User: A phenylalanine sits in a loop at this site, beside a leucine and an arginine. The target is a transcriptional regulator from a Bacillota bacterium, and the design is a 72-residue helical minibinder.

Target: MKLMLAIVEDDDVPALTEALGAARVGTTKLASTGGFLRQGNTTLLIGVDDSRVEEVMQIIRKVAVRRRLLLPTAAAEGISHLSPPIEVEIGGAIVFTLDVEAFYRI

Starting binder: SAELQREVNALARHGLRKLLSGEMTEREFDDFIGSVKAYAREQGGPREARRLVRAIERFAEAAKAEFRRRNQ

Co-folded model of the target and the binder:
């Protein structure tokens, strides 16, 4: 058995949780204390069998993929027709995979 | 779409973090939010874009109110 710690952007959490649920993989969300305007990231705890670690990794890679979004300039505001588009990078994940020495259900 | 909603949320939070850290002025934040709204209009159908634009505007208003509160 492995315990996976996945650190992902908050905005990817609903889609990731849904995708893992569809694969019958349970997750636990670690909530941090913080205000409305804090925490760009969420940590998920994922307990999986050794044989399913790669499957879960592929789901995380697909949903939490690092990507660049190109935003149009606000041309309708008359700022500039030649302003370069704004590039914003979102997504990505950090994943730790840990061996579980013992698991008990009481 | 669910993907467009995620992208818009992430973009809005990006702008908010920069506003609160001082990397953007309020004017720069407004300009950035304008670009996020334009993105939603480009990527979404008319109904989805209208809904997202309204949500982005509400978010931006709340963000500026919080920014001003922190700076007294």
């Amino acid at each position: 058995m492995k315990l996976m710690l996945a650190i992902v952007e908050d905005d990817d959490v609903p889609a990731l949780t849904e995708a893992l649920g569809a694969a019958r993989v349970g997750t636990t969300k670690l909530a941090s204390t913080g205000g409305f305007l804090r925490q760009g990231n969420t940590t998920l705890l994922i307990g999986v069998d050794d044989s399913r670690v790669e499957e879960v990794m592929q789901i995380i890679r697909k949903v939490a993929v690092r990507r660049r979004l190109l935003l149009p300039t606000a041309a309708a505001e008359g700022i500039s027709h030649l302003s370069p588009p704004i590039e914003v990078e979102i997504g990505g994940a950090i994943v730790f995979t840990l061996d579980v020495e013992a698991f008990y259900r009481i | 779409s669910a993907e467009l909603q995620r992208e818009v949320n992430a973009l809005a939070r990006h702008g908010l973090r920069k506003l609160l850290s001082g990397e953007m002025t309020e004017r720069e934040f407004d300009d950035f939010i304008g670009s996020v709204k334009a993105y939603a209009r480009e990527q979404g159908g008319p109904r989805e874009a209208r809904r997202l634009v309204r949500a982005i505007e509400r978010f931006a208003e709340a963000a500026k109110a919080e920014f001003r509160r922190r700076n007294q």

How does the binder sit?

Advisor: Its first helix runs past target Asp11 and the strand residues Leu69, Val88 and Ile90. The second covers target Leu71 and Pro72, and the third approaches Leu37, in the loop with Phe36 and Arg38. All structures here are computed, so every effect on binding is a prediction, not a measurement.

User: What about Arg6→Leu + Ser35→Leu + Glu42→Gln in the binder? Arg6 lies against target Ala15 near Arg67, Ser35 touches Leu71 and hydrogen-bonds to Pro72's backbone, and Glu42 grazes Pro72.

Advisor: This variant is predicted to bind much worse. It has no reliable docked position, so contacts cannot show which swap is responsible.

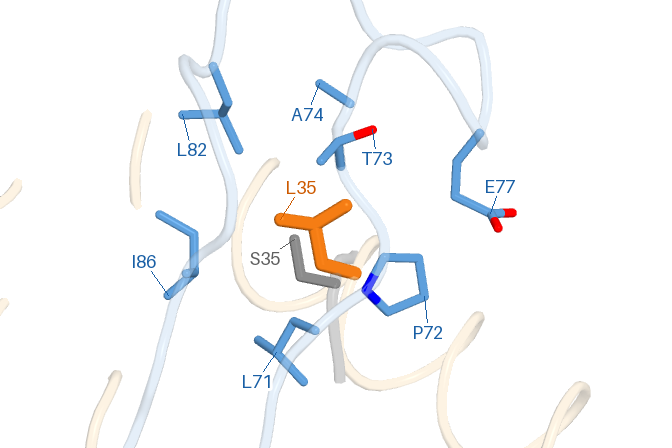
Ser35→Leu near target Leu71 and Pro72, with the old side chain gray, the new one orange and target residues blue. Only one of the repeated predictions is pictured each time, with dashes for its possible hydrogen bonds; the discussion ignores those that don't recur across predictions.

User: And Leu16→Tyr + Phe59→Tyr? Leu16 rests on target Leu37, while Phe59 has no lasting contact.

Advisor: That is expected to be a stronger binder, and it becomes the current lead. Tyr16 reaches target Leu37 and Arg38. Tyr59 meets Phe36 and Leu37 and hydrogen-bonds to Leu37's backbone. Tyrosine probably suits this loop by offering a ring for its greasy side chains and a hydroxyl for its backbone, though the two swaps share the credit.

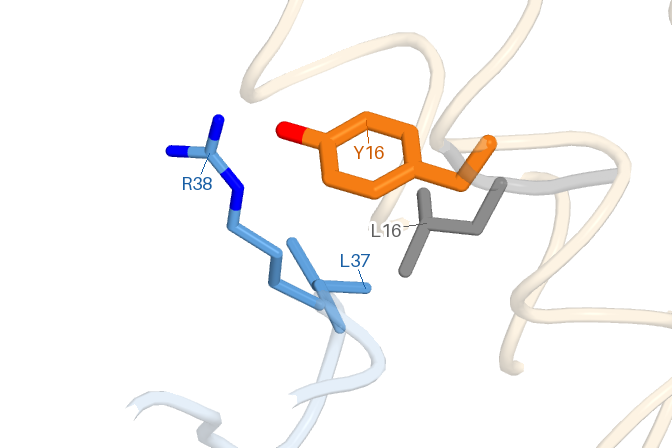
Leu16→Tyr beside target Leu37 and Arg38.

User: What does Leu20→Glu + Asp31→Glu do? Leu20 only brushes target Arg38, and Asp31 only brushes Ala74.

Advisor: Predicted binding is about the same, so the current lead stays. Glu20 forms a salt bridge with target Arg38, and Glu31 remains peripheral. A charge pair at the rim may gain little because water competes for it.

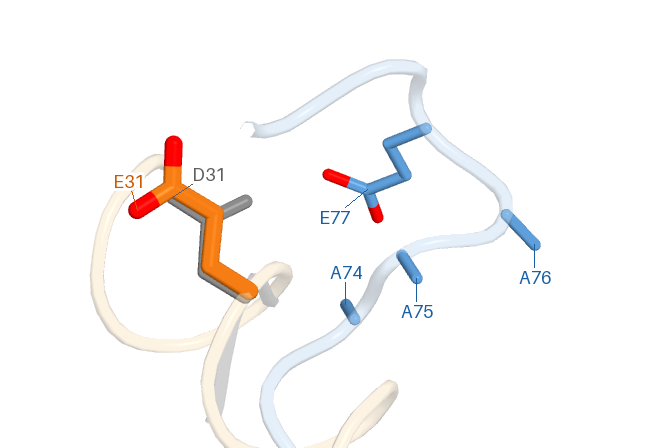
Asp31→Glu near target Ala74 and Ala75.

User: Take Phe32→Met + Ser35→Met + Arg70→Glu. Phe32 covers target Leu71, Ile86 and Val88, Ser35 touches Leu71 and bonds to the backbone of Pro72 and Ala74, and Arg70 sits near the like-charged Arg38.

Advisor: The variant is predicted to bind worse, and the binder shifts. Met32 keeps only target Ile86, Met35 lies against Leu71, Ala76 and Ile79 without the hydrogen bonds, and Glu70 finds no partner. Losing the broad ring may outweigh any relief from repulsion.

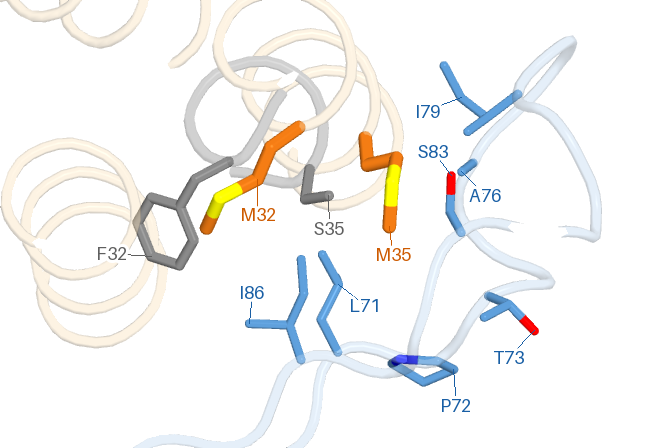
Ser35→Met and Phe32→Met with target Leu71, Ile79 and Ile86.

User: How about Glu3→Met + Tyr59→His? Glu3 forms a salt bridge with target Arg67, and Tyr59 holds Phe36 and Leu37.

Advisor: A weaker binder is expected. Met3 makes no lasting contact, and His59 touches target Phe36 but loses Leu37 and the backbone bond. The shorter ring probably cannot span the loop, and the missing salt bridge may also count.

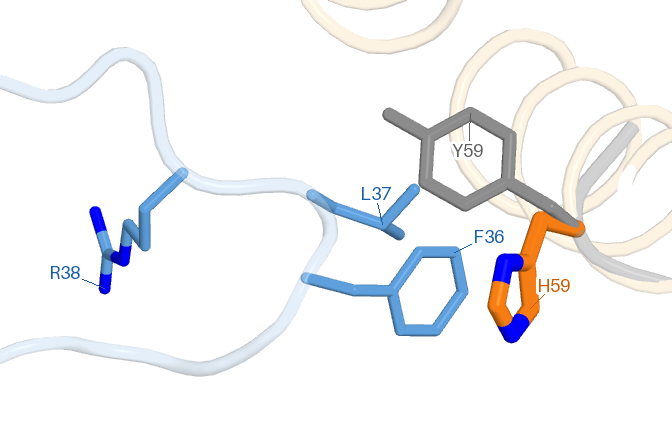
Tyr59→His beside target Phe36 and Leu37.

User: Consider Tyr16→Lys + Ser35→Lys + Tyr59→Phe. Both tyrosines contact the target's Leu37 loop, and Ser35 sits against Leu71.

Advisor: It is predicted to bind far worse, with no dependable placement on the target. Plausibly, the loop loses its tyrosine partners while a long, charged lysine fits poorly beside Leu71.

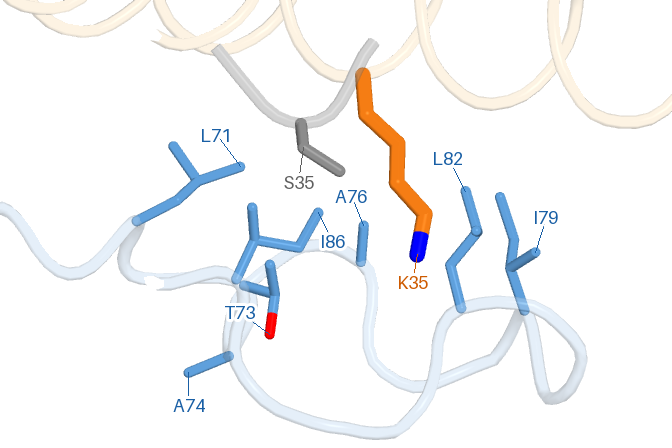
Ser35→Lys near target Leu71, Ala74 and Ile86.

User: And Gly34→Asn + Tyr59→Ser? Gly34 skims target Ala74, and Tyr59 bonds to Leu37's backbone while touching Phe36.

Advisor: This one is expected to be a weaker binder. Asn34 still only skims target Ala74, and Ser59 loses contact. A hydroxyl here seems useful only on a side chain long enough to deliver it.

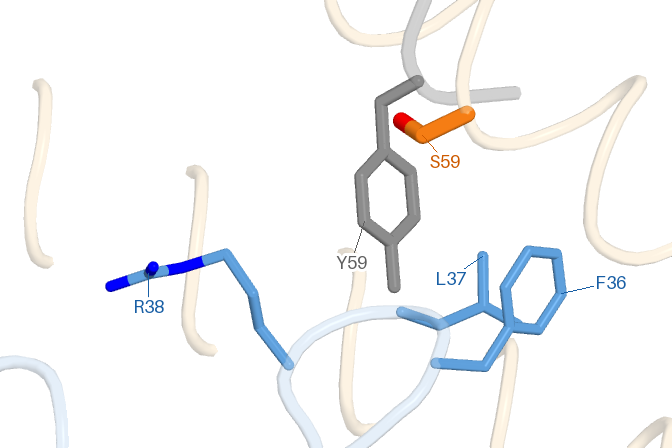
Tyr59→Ser with target Phe36 and Leu37.

User: What happens with Ala10→Leu + Arg17→Glu + Leu20→Ser? Ala10 rests on target Ile90, while Arg17 and Leu20 lightly touch Gln39 and Arg38, respectively.

Advisor: The variant is predicted to bind worse. Leu10 keeps target Ile90 but also meets Glu9 and Asp11, Glu17 loses contact, and Ser20 stays marginal. Binder Arg13 also leaves target Arg38. A greasy leucine against acids may be part of the cost.

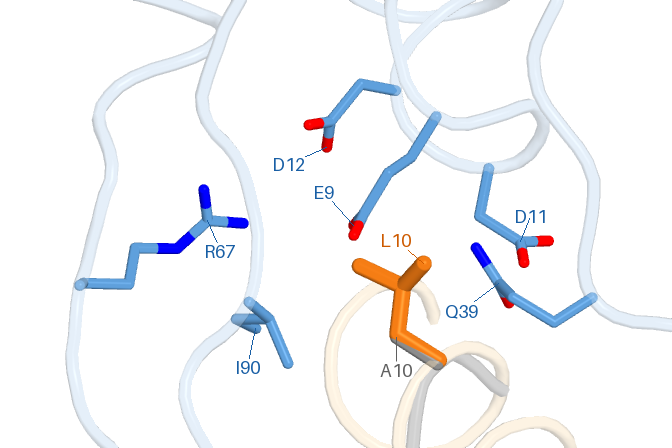
Ala10→Leu among target Glu9, Asp11 and Ile90.

User: Then Glu3→Tyr + Phe32→Met? Glu3 pairs with target Arg67, and Phe32 spans Leu71, Ile86 and Val88.

Advisor: Expect a weaker binder. Tyr3 has no stable partner, Met32 again keeps only target Ile86, and binder Ser35 loses its backbone bonds. A flexible methionine seems to cover this hydrophobic patch less well than a ring, though it never appears alone.

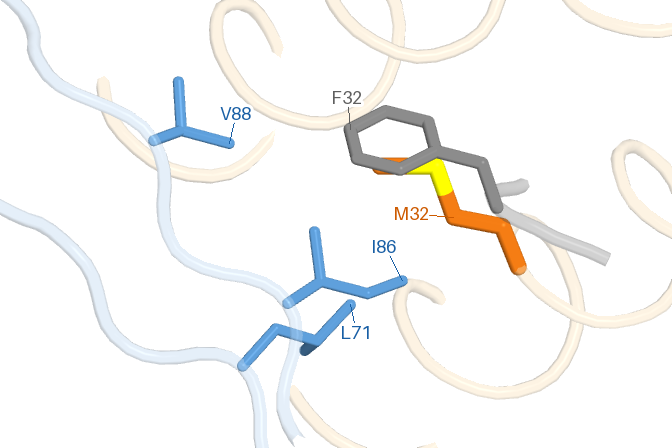
Phe32→Met with target Leu71, Ile86 and Val88.

User: What of Glu3→Tyr + Gly34→Tyr + Tyr39→Phe? Glu3 has its salt bridge to target Arg67, Gly34 grazes Ala74, and Tyr39 lies on Leu71.

Advisor: It is predicted to bind worse. Tyr34 settles on target Ala74 and Phe39 meets Leu69, Leu71 and Pro72, but Tyr3 hardly reaches Arg67, and binder Ser35 loses its bond to Ala74. The added packing apparently fails to repay the lost polar contacts.

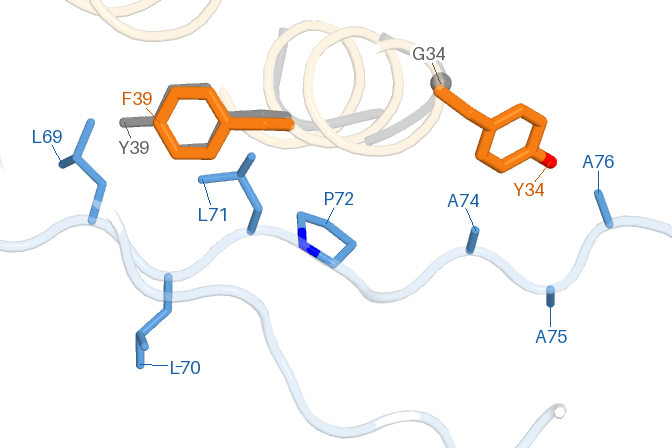
Tyr39→Phe and Gly34→Tyr near target Leu69, Leu71 and Ala74.

User: And Ala10→Ser + Tyr16→Leu + Tyr59→Phe? Ala10 touches target Ile90, Tyr16 touches Leu37 and Arg38, and Tyr59 touches Phe36 and Leu37.

Advisor: This is expected to be a much weaker binder. Ser10 hydrogen-bonds to target Glu9 and Asp11, but Leu16 merely brushes Arg38, Phe59 loses contact, and binder Arg13 leaves Arg38 and Gln39. Undoing both tyrosines probably loosens the hold on the loop, although Ser10 could contribute.

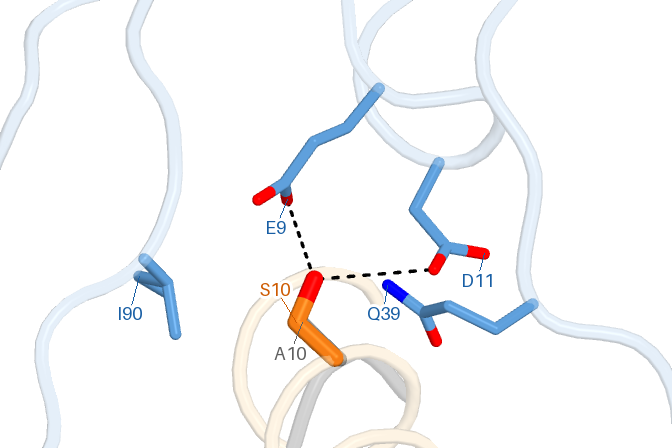
Ala10→Ser beside target Glu9, Asp11 and Ile90.

User: How does Leu11→Phe + Ser35→Val fare? Leu11 sits on target Leu69, Leu71 and Val88, and Ser35 bonds to the backbone of Pro72 and Ala74.

Advisor: It is predicted to bind better and takes over as the current lead. Phe11 adds target Leu70, while Val35 trades hydrogen bonds for contact with Ala75, Ala76 and Leu82, keeping Leu71. The binder shifts: Arg6 gains salt bridges to target Glu9 and Asp11, and Glu3 loses its bridge to Arg67. Fuller hydrophobic packing and the new charge pairs may both help.

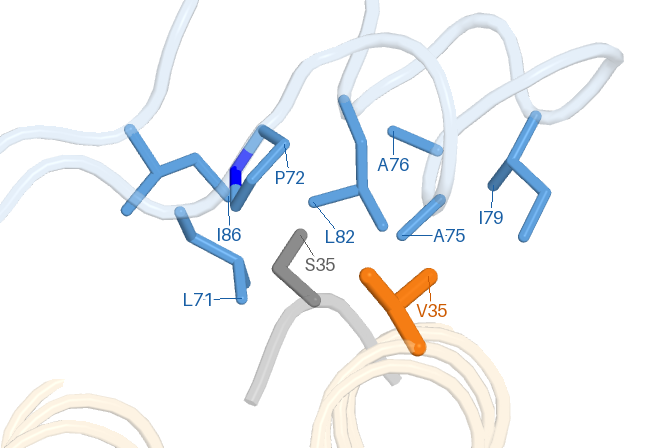
Ser35→Val among target Leu71, Ala75, Ala76 and Leu82.

User: What about Gly34→Val + Glu66→Asp? Gly34 now has no lasting contact, and Glu66 touches target Leu37.

Advisor: Predicted binding is essentially unchanged, and the current lead stands. Val34 reaches target Ile79 and Asp66 keeps Leu37, but the second helix loses other contacts with His81, Ile79 and Leu82. These may cancel out.

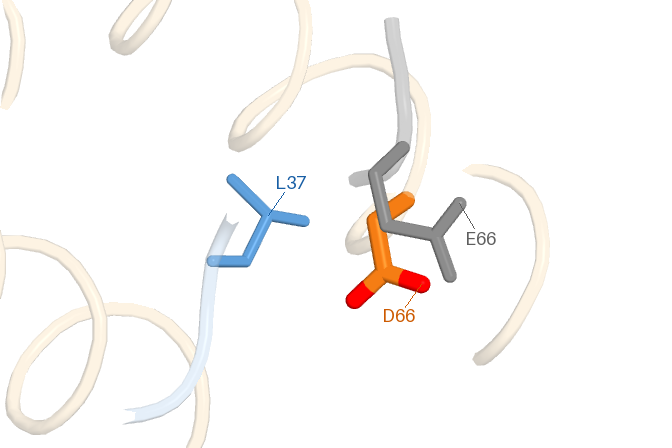
Glu66→Asp beside target Leu37.

User: Take Tyr16→Met + Val35→Tyr + Tyr39→Met. Tyr16 rests on target Leu37, Val35 on Leu71, Ala75, Ala76 and Leu82, and Tyr39 on Leu71 and Pro72.

Advisor: A far weaker binder is expected. The methionines keep those partners, but Tyr35 touches only target Ala75 and Ile79. Binder Arg13 also loses its hydrogen bonds to the backbone of target Phe36, Leu37 and Arg38. Tyrosine may be too bulky for position 35.

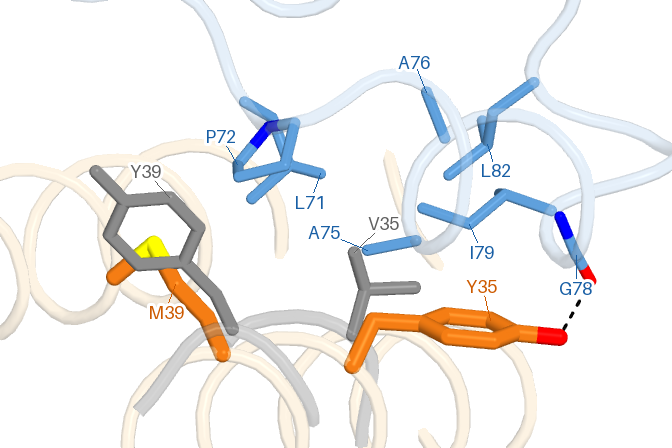
Val35→Tyr and Tyr39→Met near target Leu71, Pro72 and Ile79.

User: And Ala10→Gln + Arg13→Lys + Ala62→Gln? Ala10 lightly touches target Asp11 and nearby strands, Arg13 links Asp11 to the loop backbone, and Ala62 touches Phe36.

Advisor: The variant is predicted to bind much worse. Gln10 hydrogen-bonds to target Asp11, and Gln62 contacts Leu37 instead of Phe36. Lys13 keeps the Asp11 salt bridge but none of the backbone bonds. Those likely need arginine's branched tip, which donates hydrogen bonds in several directions.

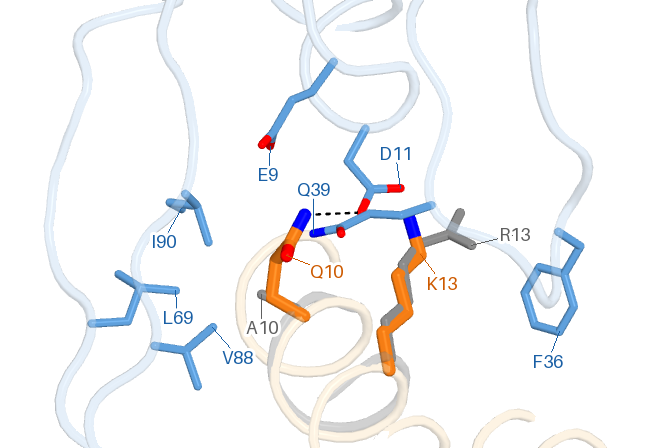
Arg13→Lys and Ala10→Gln near target Asp11, Phe36 and Gln39.

User: Consider Arg6→Lys + Phe11→Ile + Glu66→Asn. Arg6 pairs with target Glu9, Asp11 and Asp12, Phe11 covers Leu69 through Leu71 and Val88, and Glu66 touches Leu37.

Advisor: It is expected to be a much weaker binder, and no trustworthy arrangement emerges. Keeping a positive charge at position 6 does not rescue this combination, but the individual effects remain unresolved.

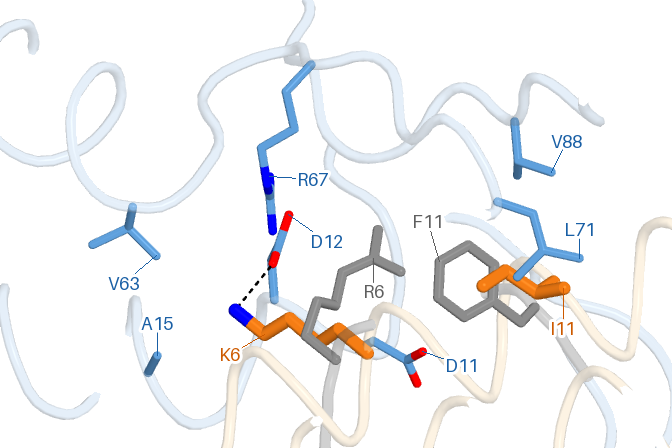
Arg6→Lys and Phe11→Ile near target Asp11, Asp12, Leu71 and Val88.

User: What does Arg6→Trp + Phe11→Tyr do? Arg6 faces those same target acids, and Phe11 the hydrophobic strands.

Advisor: This variant is predicted to bind far worse. Tyr11 keeps the packing and adds a bond to target Leu70's backbone. Trp6 touches Asp11 and Asp12 and bonds to Asp11's backbone, but cannot form salt bridges. Binder Arg13 loses its loop hydrogen bonds too. These losses are the likely cost, though Tyr11 is not cleared.

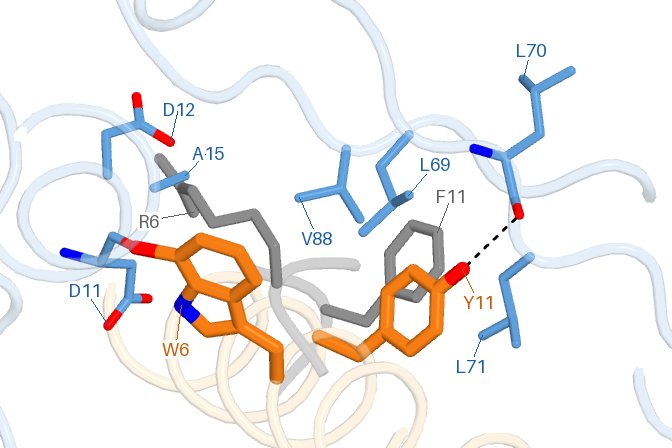
Arg6→Trp and Phe11→Tyr with target Asp11, Asp12 and Leu70.

User: And His14→Phe + Gly34→Val + Val35→Ser? His14 lies on target Ile86 and Val88, Gly34 lacks a partner, and Val35 sits among Leu71, Ala75, Ala76 and Leu82.

Advisor: It is expected to be a stronger binder and becomes the current lead. Phe14 keeps target Ile86 and Val88, Val34 grazes Ala74, and Ser35 touches Leu71 and Thr73 and bonds to Ala74's backbone. Binder Arg6 and Arg13 gain backbone bonds to target Asp11 and Gly35, respectively. A nonpolar ring plausibly suits the strand better than histidine, but no variant isolates it.

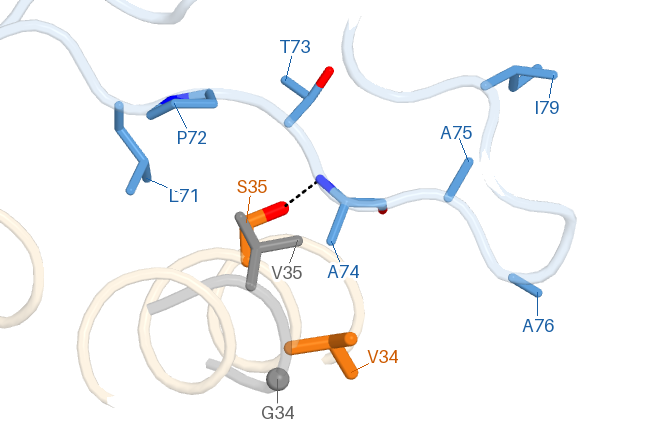
Val35→Ser and Gly34→Val near target Leu71, Thr73 and Ala74.

User: Which design is best overall, and what does this target want?

Advisor: The current lead, which is predicted to bind far better than the start, with a confidently modelled interface. It carries Leu11→Phe + His14→Phe + Leu16→Tyr + Gly34→Val + Phe59→Tyr, with serine back at position 35.

Its sequence: SAELQREVNAFARFGYRKLLSGEMTEREFDDFIVSVKAYAREQGGPREARRLVRAIERYAEAAKAEFRRRNQ

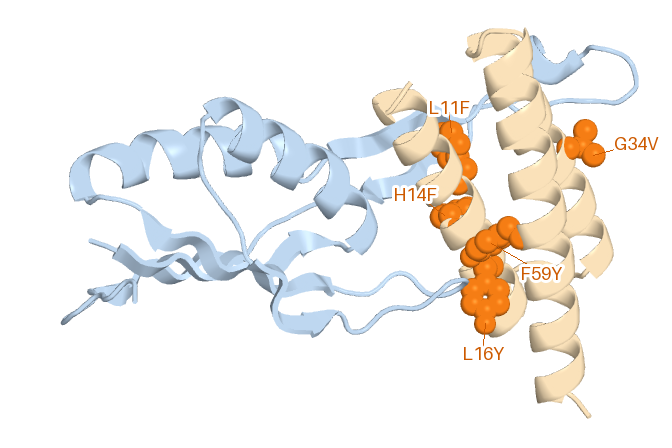
The final complex, with the target pale blue, the binder pale orange and side chains that differ from the start as orange spheres.

The predictions favor phenylalanines at binder positions 11, 14 and 32, over the target's Leu69, Leu71, Ile86 and Val88, with Tyr39 alongside on Leu71 and Pro72. They favor tyrosines at 16 and 59 against the Leu37 loop, Arg6 facing Glu9, Asp11 and Asp12, and Arg13 linking Asp11 to the loop backbone. Position 35 does best with a small side chain, serine or valine.

Because the swaps come in groups, the cautions are inferences: avoid long or bulky residues at 35, methionine at 32, and replacing either arginine or the loop-facing tyrosines. New contacts at the rim do not appear to make up for losing these central ones.